# An antibody Fv against a DUF1798 family protein

The target is a DUF1798 family protein from Bacillaceae, and the sequence used here may be a single domain of it. The site is a largely helical surface where many acidic side chains lie among patches of aromatic and aliphatic ones. Every structure and outcome here comes from a structure prediction model, and nothing has been measured.

Target sequence: MADVIQTLTSYLHKENEKALRRLEERLQEEGYEPNFFGEVKPYVDEFYPKKDEWQELCKEWIKEEKPKYIAPNQIDSTEENLNNVVLQSFYTDTKVKRFKQMYQANKYVLESILTYKEKGNESI

Starting Fv: VH: QVQLVQSGAEVKKPGASVKVSCKASGYTFISYGIHWVRQAPGQGLEWMGRIFPLSGYAKYAPRLQDRVTMTRDTSTSTVYMELSSLRSEDTAVYYCARLETFSEHYWGQGTTVTVSS VL: DVVMTQSPLSLPVTLGQPASISCKSSQSLNHSSDSTFLNWFQQRPGQSPRRLIYWASIRDSGVPDRFSGSGSGTDFTLKISRVEAEDVGVYYCMQNRQTPWTFGQGTRLEIK

Folding the sequences together gives this model.
Amino acid sequence: MADVIQTLTSYLHKENEKALRRLEERLQEEGYEPNFFGEVKPYVDEFYPKKDEWQELCKEWIKEEKPKYIAPNQIDSTEENLNNVVLQSFYTDTKVKRFKQMYQANKYVLESILTYKEKGNESI
Amino acid sequence: QVQLVQSGAEVKKPGASVKVSCKASGYTFISYGIHWVRQAPGQGLEWMGRIFPLSGYAKYAPRLQDRVTMTRDTSTSTVYMELSSLRSEDTAVYYCARLETFSEHYWGQGTTVTVSS
Amino acid sequence: DVVMTQSPLSLPVTLGQPASISCKSSQSLNHSSDSTFLNWFQQRPGQSPRRLIYWASIRDSGVPDRFSGSGSGTDFTLKISRVEAEDVGVYYCMQNRQTPWTFGQGTRLEIK
Repeated sequence: MADVIQTLTSYLHKENEKALRRLEERLQEEGYEPNFFGEVKPYVDEFYPKKDEWQELCKEWIKEEKPKYIAPNQIDSTEENLNNVVLQSFYTDTKVKRFKQMYQANKYVLESILTYKEKGNESI
Repeated sequence: QVQLVQSGAEVKKPGASVKVSCKASGYTFISYGIHWVRQAPGQGLEWMGRIFPLSGYAKYAPRLQDRVTMTRDTSTSTVYMELSSLRSEDTAVYYCARLETFSEHYWGQGTTVTVSS
Repeated sequence: DVVMTQSPLSLPVTLGQPASISCKSSQSLNHSSDSTFLNWFQQRPGQSPRRLIYWASIRDSGVPDRFSGSGSGTDFTLKISRVEAEDVGVYYCMQNRQTPWTFGQGTRLEIK
């Protein structure tokens, strides 16, 4: 059965992983400069609507279903960190330690939601 | 290209309801939220709410939330805005729009709703 | 709700002269370290609104470079370096930091 939160969470999990790979590739390129209109903008044009819907749906889900160990402030923090991670992955002046901390925090919350949804689908 | 085409002008009496349609074309309908913004004659812009066509989830301006309902039909790529218990101050042009942080904005042509006794 | 306050509300300008419009928000519009959710719109007479600026300072596609946006936090400015006849209309700031999205009252720009 299709679940919009599960679908969007899976998408964001993949985007978080792509952002880490992008940063690692960019750090190895000599003389790279990001192209906002040619590279960044087309990418974030798809990402932003899905991130925004995910945040609002998850907060409503938490309000109604009250899942254990997932709180609205974690959703808000993950949205902010995903925004930072995706944008910063295009730039070579990124503080790598801070980036990886945000990446790991995102991964934890996203995987927690996916695990919760999978177990809920298998309950009885 | 991207188009948002709205239903035609409406004249209503106080206490009635109005339902305005907004048909989207030229893009993947479920990928972007659709907003409704209204403008009373000679006045500024008022955001009414937004619906996400993928989920059907809508969020409304608190001032209107008791009277506004937004729905969509994914098979026709159409969004609807219904405003109930109409008052004379609801006389306005009603716009649907695809509004995003980075994506280009697209606005419907506007639908004039006139509420008069 | 985030209140958006524009000044001036009426702005008569001589052709070829600069124009400046102020917008103040009741709360910070910064979201992340690099994100400021402030937009500027232009509405020409009889037309739908058109976005000019997003993220406080980035021009939308097709917007002439005589338009520039600046500011962060709660204080924002739209500037037109040389006003042209086609710039007549009403200008709105708008925040999309949180719902409900809110507009300023509008600034009517006219040629005197």

Numbering is sequential along each chain and follows no antibody scheme. Antibody residues are marked heavy or light, and the others belong to the target. Each variant is built on, and compared with, the best design so far, which I call the reference.

In the starting complex, CDR-H2 lies against target E53, E56 and L57, while CDR-H3 covers the stretch from target F36 to P49. The light chain meets target E79, E80, N83 and N84 through CDR-L1, and target F36, F37 and L87 through CDR-L2.

## The base of CDR-H3

The first replacement is heavy E100→F. The glutamate rests against target P49, with its negative charge close to that of target D52. Predicted binding is far weaker with phenylalanine, and the model cannot place the antibody with confidence. Removing a like charge might be expected to help, but a bulky ring may not fit here, or the glutamate may help shape the loop.

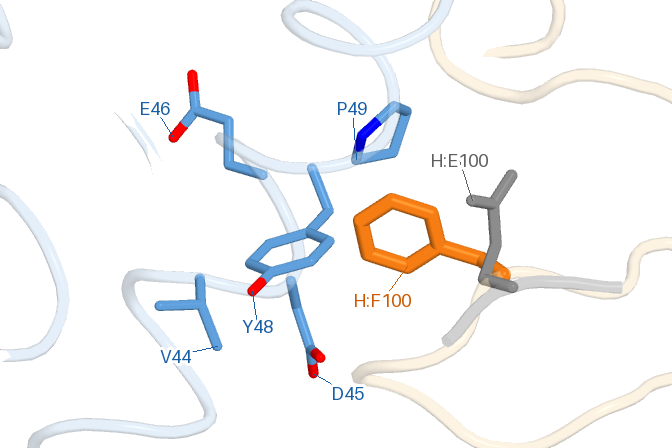
Heavy E100→F overlaid on the reference pose near target V44, D45, E46, Y48 and P49, with the old side chain in gray, the new one in orange and target residues in blue. Here and below, any dashes link polar atoms that lie close in one sampled model; a bond that most other predictions lack is treated as absent in the text.

## Light-chain contacts

Light T99→V alters a CDR-L3 threonine that only grazes target E56. This variant ranks lower than the reference and has no reliable docked position. Valine is nearly the same shape as threonine, so the missing hydroxyl is the natural suspect, though such a marginal contact does not explain the loss.

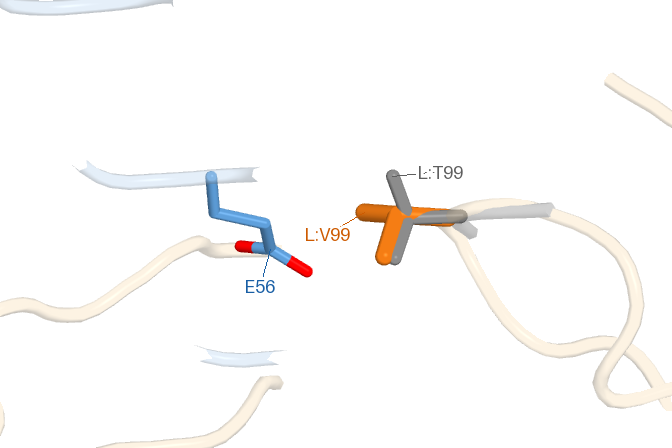
Light T99→V beside target E56.

In CDR-L1, light H31→Y replaces a histidine that hydrogen-bonds to target E79 and lies against both E79 and E80. By the model, the variant is less likely to bind, and its placement is uncertain. Tyrosine can also donate a hydrogen bond, but its hydroxyl lies farther out and may overshoot the carboxylate.

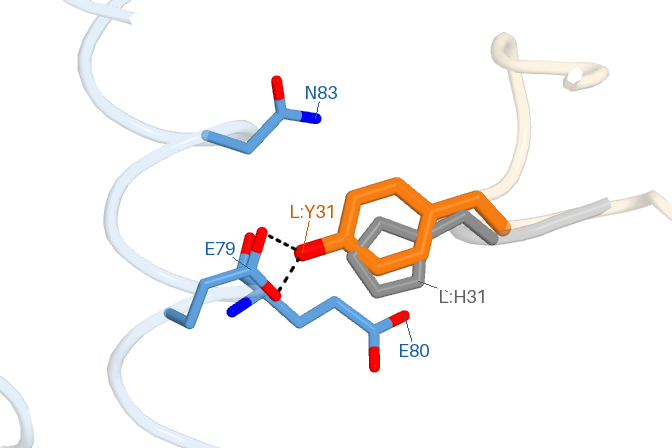
Light H31→Y with target E79, E80 and N83.

Light Y54→H changes a framework residue at the fringe of target F36, F37 and K41. The variant ranks far lower, with no convincing arrangement of the complex. Those faint contacts hardly account for so large an effect; perhaps the tyrosine supports the neighboring binding loops.

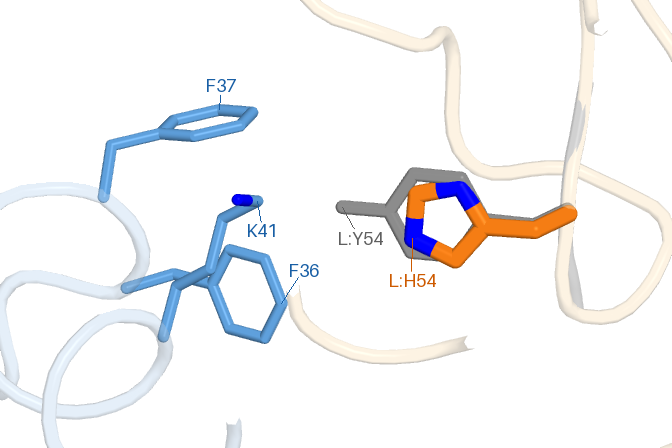
Light Y54→H overlaid on the reference pose, with target F36, F37 and K41.

## CDR-H2 and the acidic helix

Heavy F52→K puts a positive charge where a phenyl ring lies across target E53 and E56. Predicted binding is weaker. The model finds no dependable complex, so there is no evidence of a salt bridge to either glutamate. I suspect the flat ring covers their methylene groups in a way that a flexible lysine cannot.

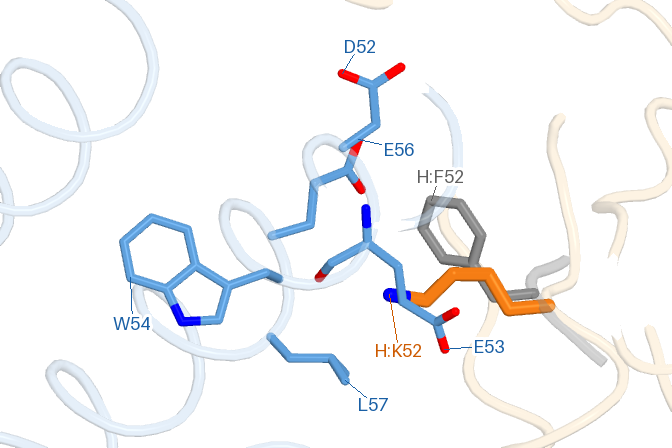
Heavy F52→K overlaid on the reference pose, with target D52, E53, W54, E56 and L57.

Heavy F52→Q exchanges the same ring, over the same two glutamates, for a neutral amide. The model rates this variant much less likely to bind and again leaves its position unresolved. Since both flexible polar side chains lose to phenylalanine, shape and packing probably matter more here than polarity.

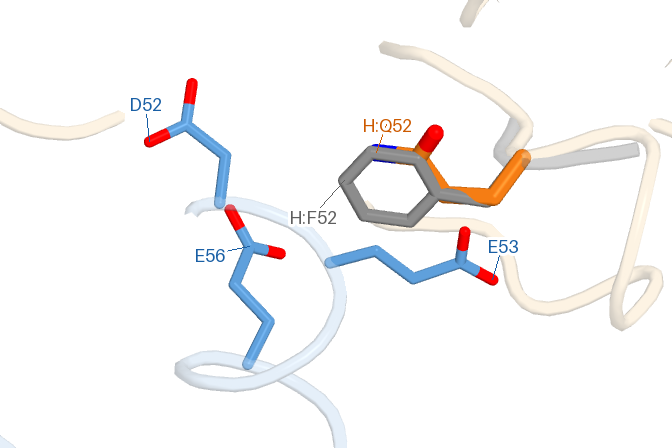
Heavy F52→Q overlaid on the reference pose, with target D52, E53 and E56.

Two residues along, heavy L54→F enlarges a leucine that touches target V4 and E53. It ranks far below the reference. No trustworthy contacts emerge, but a rigid ring may be too broad for the space between those residues.

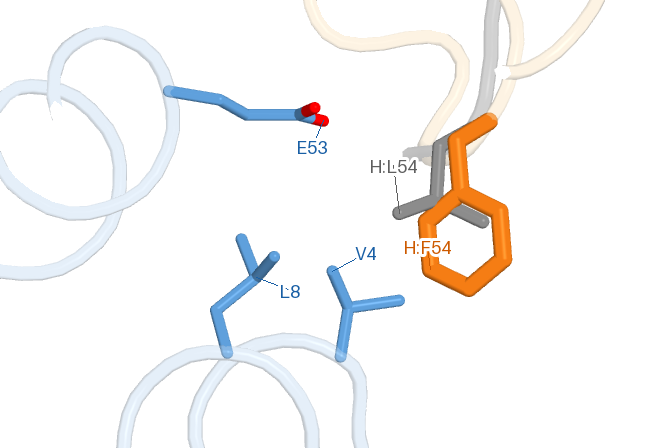
Heavy L54→F overlaid on the reference pose, with target V4, L8 and E53.

Heavy L54→R swaps that leucine, between target V4 and E53, for a long, charged side chain. Predicted binding is stronger, and this variant becomes the reference. The arginine lies against target V4, L8 and E53 and forms a salt bridge with E53. Its aliphatic stem plausibly does the leucine's job while its tip pairs with the acid. Elsewhere, heavy K59 gains a salt bridge to target E56, light S33 hydrogen-bonds to target Q88, and light F37 meets target Y48.

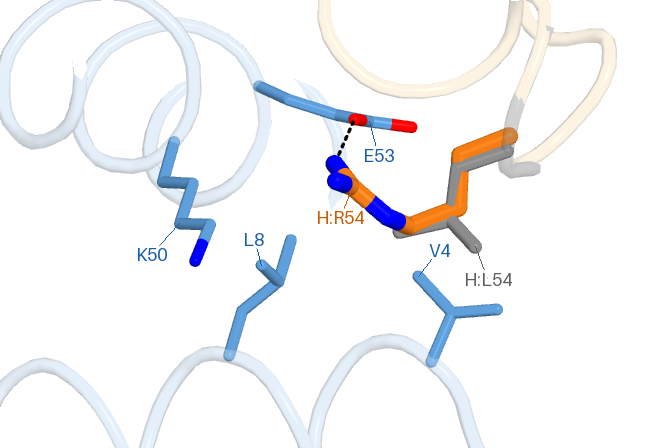
Heavy L54→R among target V4, L8, K50 and E53.

The next variant combines heavy R54→Y with heavy Y57→L. The arginine holds the salt bridge to target E53, and the original tyrosine lies along target E56, L57 and E60. Together the replacements rank lower. The antibody docks differently, and neither new residue keeps a consistent contact with the target. Losing the salt bridge is a likely contributor, but the two effects cannot be separated.

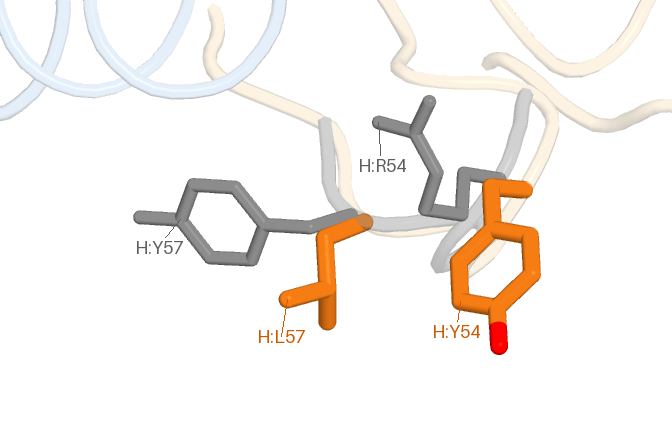
Heavy R54→Y and heavy Y57→L, with the reference antibody overlaid on the variant's pose and no target residue near enough to draw.

Heavy R54→L with heavy Y57→L changes the same two contacts with the acidic helix, this time restoring the starting leucine. Predicted binding is weaker than the reference's. Both leucines touch the same target residues as their predecessors, but the salt bridge to target E53 is gone, as is the one between heavy K59 and target E56. Leucine already ranks below arginine at heavy 54, so this says little about heavy 57 alone.

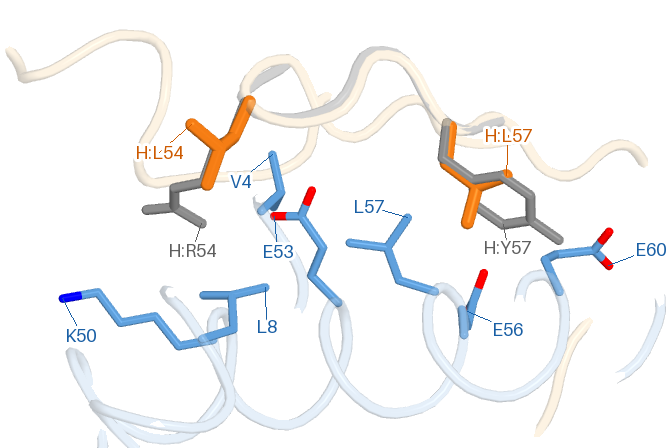
Heavy R54→L and heavy Y57→L with target V4, L8, K50, E53, E56, L57 and E60.

## CDR-L2 and CDR-L1

Light W55→Y reduces the size of a CDR-L2 aromatic that, in the reference, touches target F36 and L87. The model finds the variant less likely to bind. Tyrosine makes no lasting contact, and the losses extend to the other chain: heavy F52 leaves target D52, heavy Y57 leaves target E56, and heavy S103 loses its backbone hydrogen bond to target D45. The larger indole may be needed to span this hydrophobic patch and keep the Fv seated.

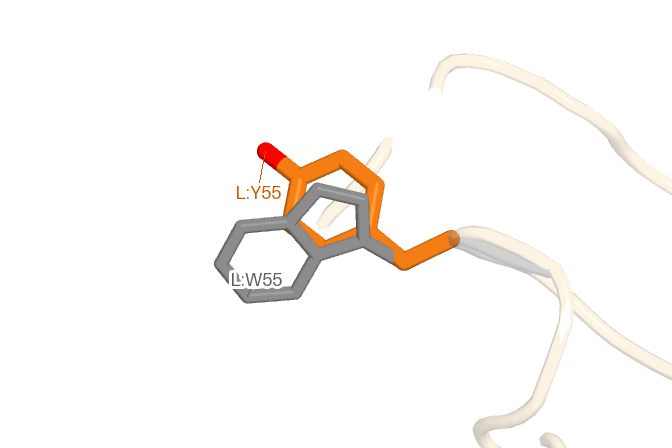
Light W55→Y, with the reference antibody overlaid on the variant's pose and no target residue within drawing range.

Light D34→R and light F37→D come together in CDR-L1. The original aspartate has no regular partner on the target, while the phenylalanine touches target Y48. Predicted binding is far stronger, and both replacements pass into the new reference.

Light R34 reaches a target loop, lying against Y91 and forming a salt bridge with D93, whereas light D37 has no persistent contact. Heavy F102 gains packing against target K41. Some interactions lapse: heavy R50 with target E56, heavy S103 with target D45, and light H31 with target E80. The new loop contact is the most visible explanation for the gain, but neither replacement is tested alone.

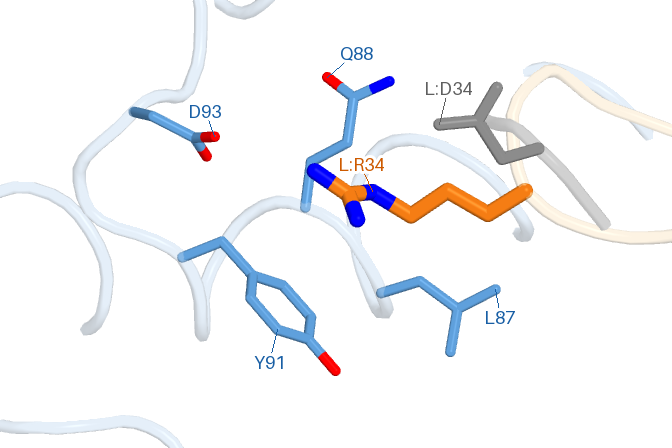
Light D34→R with target L87, Q88, Y91 and D93.

Next door, light S33→T adds a methyl group to a serine that makes a backbone hydrogen bond with target N84 and another hydrogen bond with Q88. The ranking is essentially unchanged, so the reference keeps serine. Threonine preserves both bonds, suggesting that the methyl is tolerated but adds little.

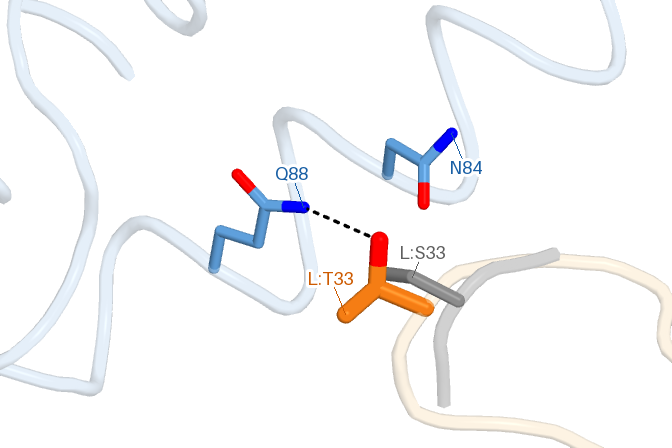
Light S33→T beside target N84 and Q88.

## The middle of CDR-H3, with CDR-H2

Heavy F102→T removes a ring that contacts target F36, K41, V44, D45 and Y48, at a position that also makes a backbone hydrogen bond with K41. The variant ranks higher and is carried forward as the reference. Threonine keeps that backbone bond, still touches target V44 and Y48, and adds a hydrogen bond to D45.

Around it, heavy T101 settles against target Y48, heavy S103 regains its backbone bond to target D45, and heavy R50 again pairs with target E56, although light S32 loses its hydrogen bond to target N83. The smaller side chain probably lets the loop sit more snugly, offering a methyl to the hydrophobic residues and a hydroxyl to the acid.

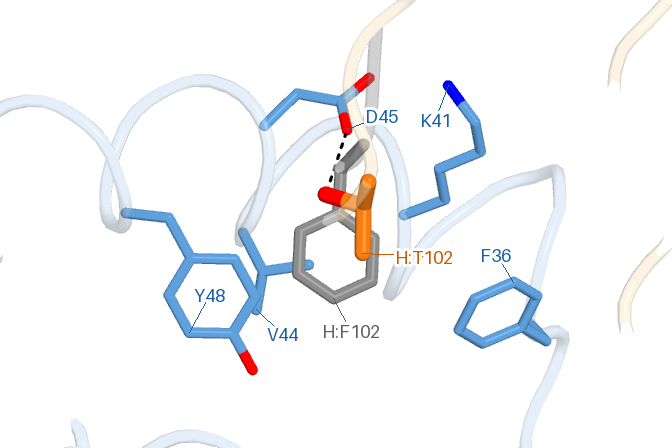
Heavy F102→T among target F36, K41, V44, D45 and Y48.

Heavy F52→W with heavy T102→D alters both loops. The phenylalanine now covers target D52, E53 and E56, and the threonine touches target V44 and Y48 while bonding to K41 and D45. Predicted binding is much weaker.

The tryptophan extends to target P49 and hydrogen-bonds to E56. The aspartate keeps the contacts with target K41 and Y48 but loses those with V44 and D45. Heavy K59 also parts from target E56, and heavy T101 from target Y48. Repulsion between the new carboxylate and target D45 is a plausible cause, though the tryptophan's bulk may contribute.

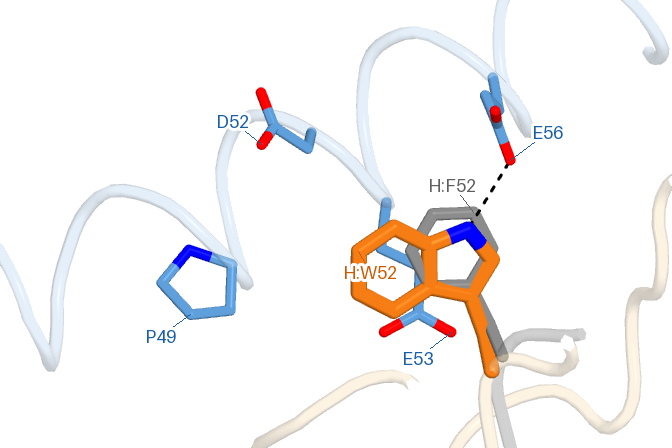
Heavy F52→W with target P49, D52, E53 and E56.

Heavy R54→W is also paired with heavy T102→D. Here the arginine touches target V4 and bridges to E53, and the threonine supplies its hydrogen bond to target D45. By the model, this combination is far less likely to bind, and no well-defined complex results. Either replacement could be responsible: every variant with an aromatic at heavy 54, or aspartate at heavy 102, ranks below its reference.

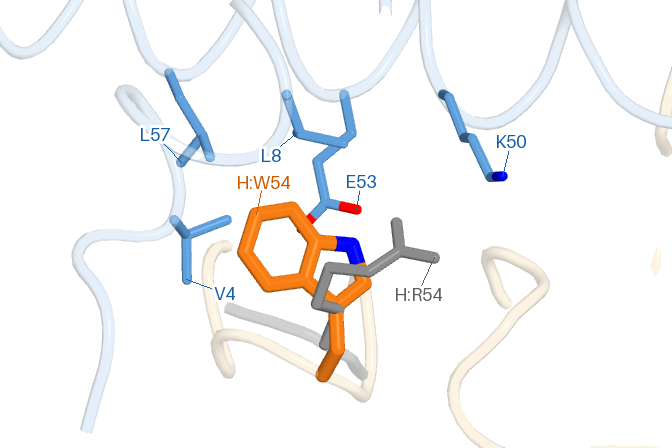
Heavy R54→W overlaid on the reference pose, with target V4, L8, K50, E53 and L57.

## The whole interface

The best design overall carries heavy L54→R, heavy F102→T, light D34→R and light F37→D. It ranks far above the start, and its interface is predicted with confidence.

Final Fv: VH: QVQLVQSGAEVKKPGASVKVSCKASGYTFISYGIHWVRQAPGQGLEWMGRIFPRSGYAKYAPRLQDRVTMTRDTSTSTVYMELSSLRSEDTAVYYCARLETTSEHYWGQGTTVTVSS VL: DVVMTQSPLSLPVTLGQPASISCKSSQSLNHSSRSTDLNWFQQRPGQSPRRLIYWASIRDSGVPDRFSGSGSGTDFTLKISRVEAEDVGVYYCMQNRQTPWTFGQGTRLEIK

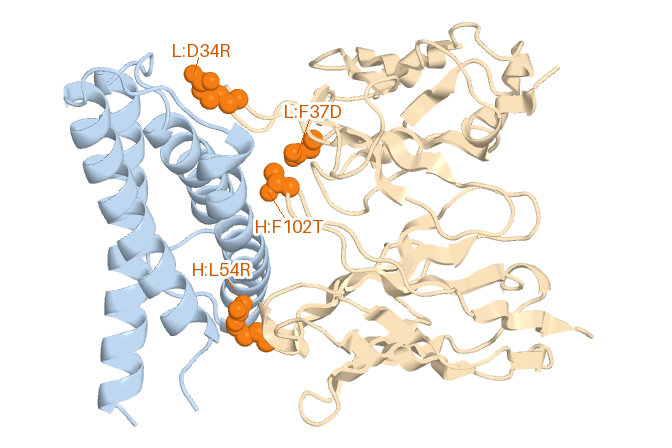
The whole final complex, with the target in pale blue, the antibody in pale orange and side chains that differ from the start as orange spheres.

The predictions favor long, positive side chains where they can reach the target's acids: heavy R54 at target E53, heavy R50 and heavy K59 at target E56, and light R97 at target E80. Light R34 at target D93 fits this pattern, though it is only tested together with light D37. Compact hydrogen-bonding residues suit other spots, with heavy T102 at target D45, light H31 at target E79, and serine or threonine at light 33 by target Q88.

Charge alone is not enough. The model prefers phenylalanine at heavy 52 even amid glutamates, tryptophan at light 55 over the hydrophobic patch, and glutamate over phenylalanine at heavy 100 despite a nearby acid. It also favors keeping light Y54 and light T99, however marginal their contacts look. The replacements to avoid, by these predictions, are aromatics at heavy 54, flexible polar residues at heavy 52 and, on the evidence of paired replacements only, an acid at heavy 102.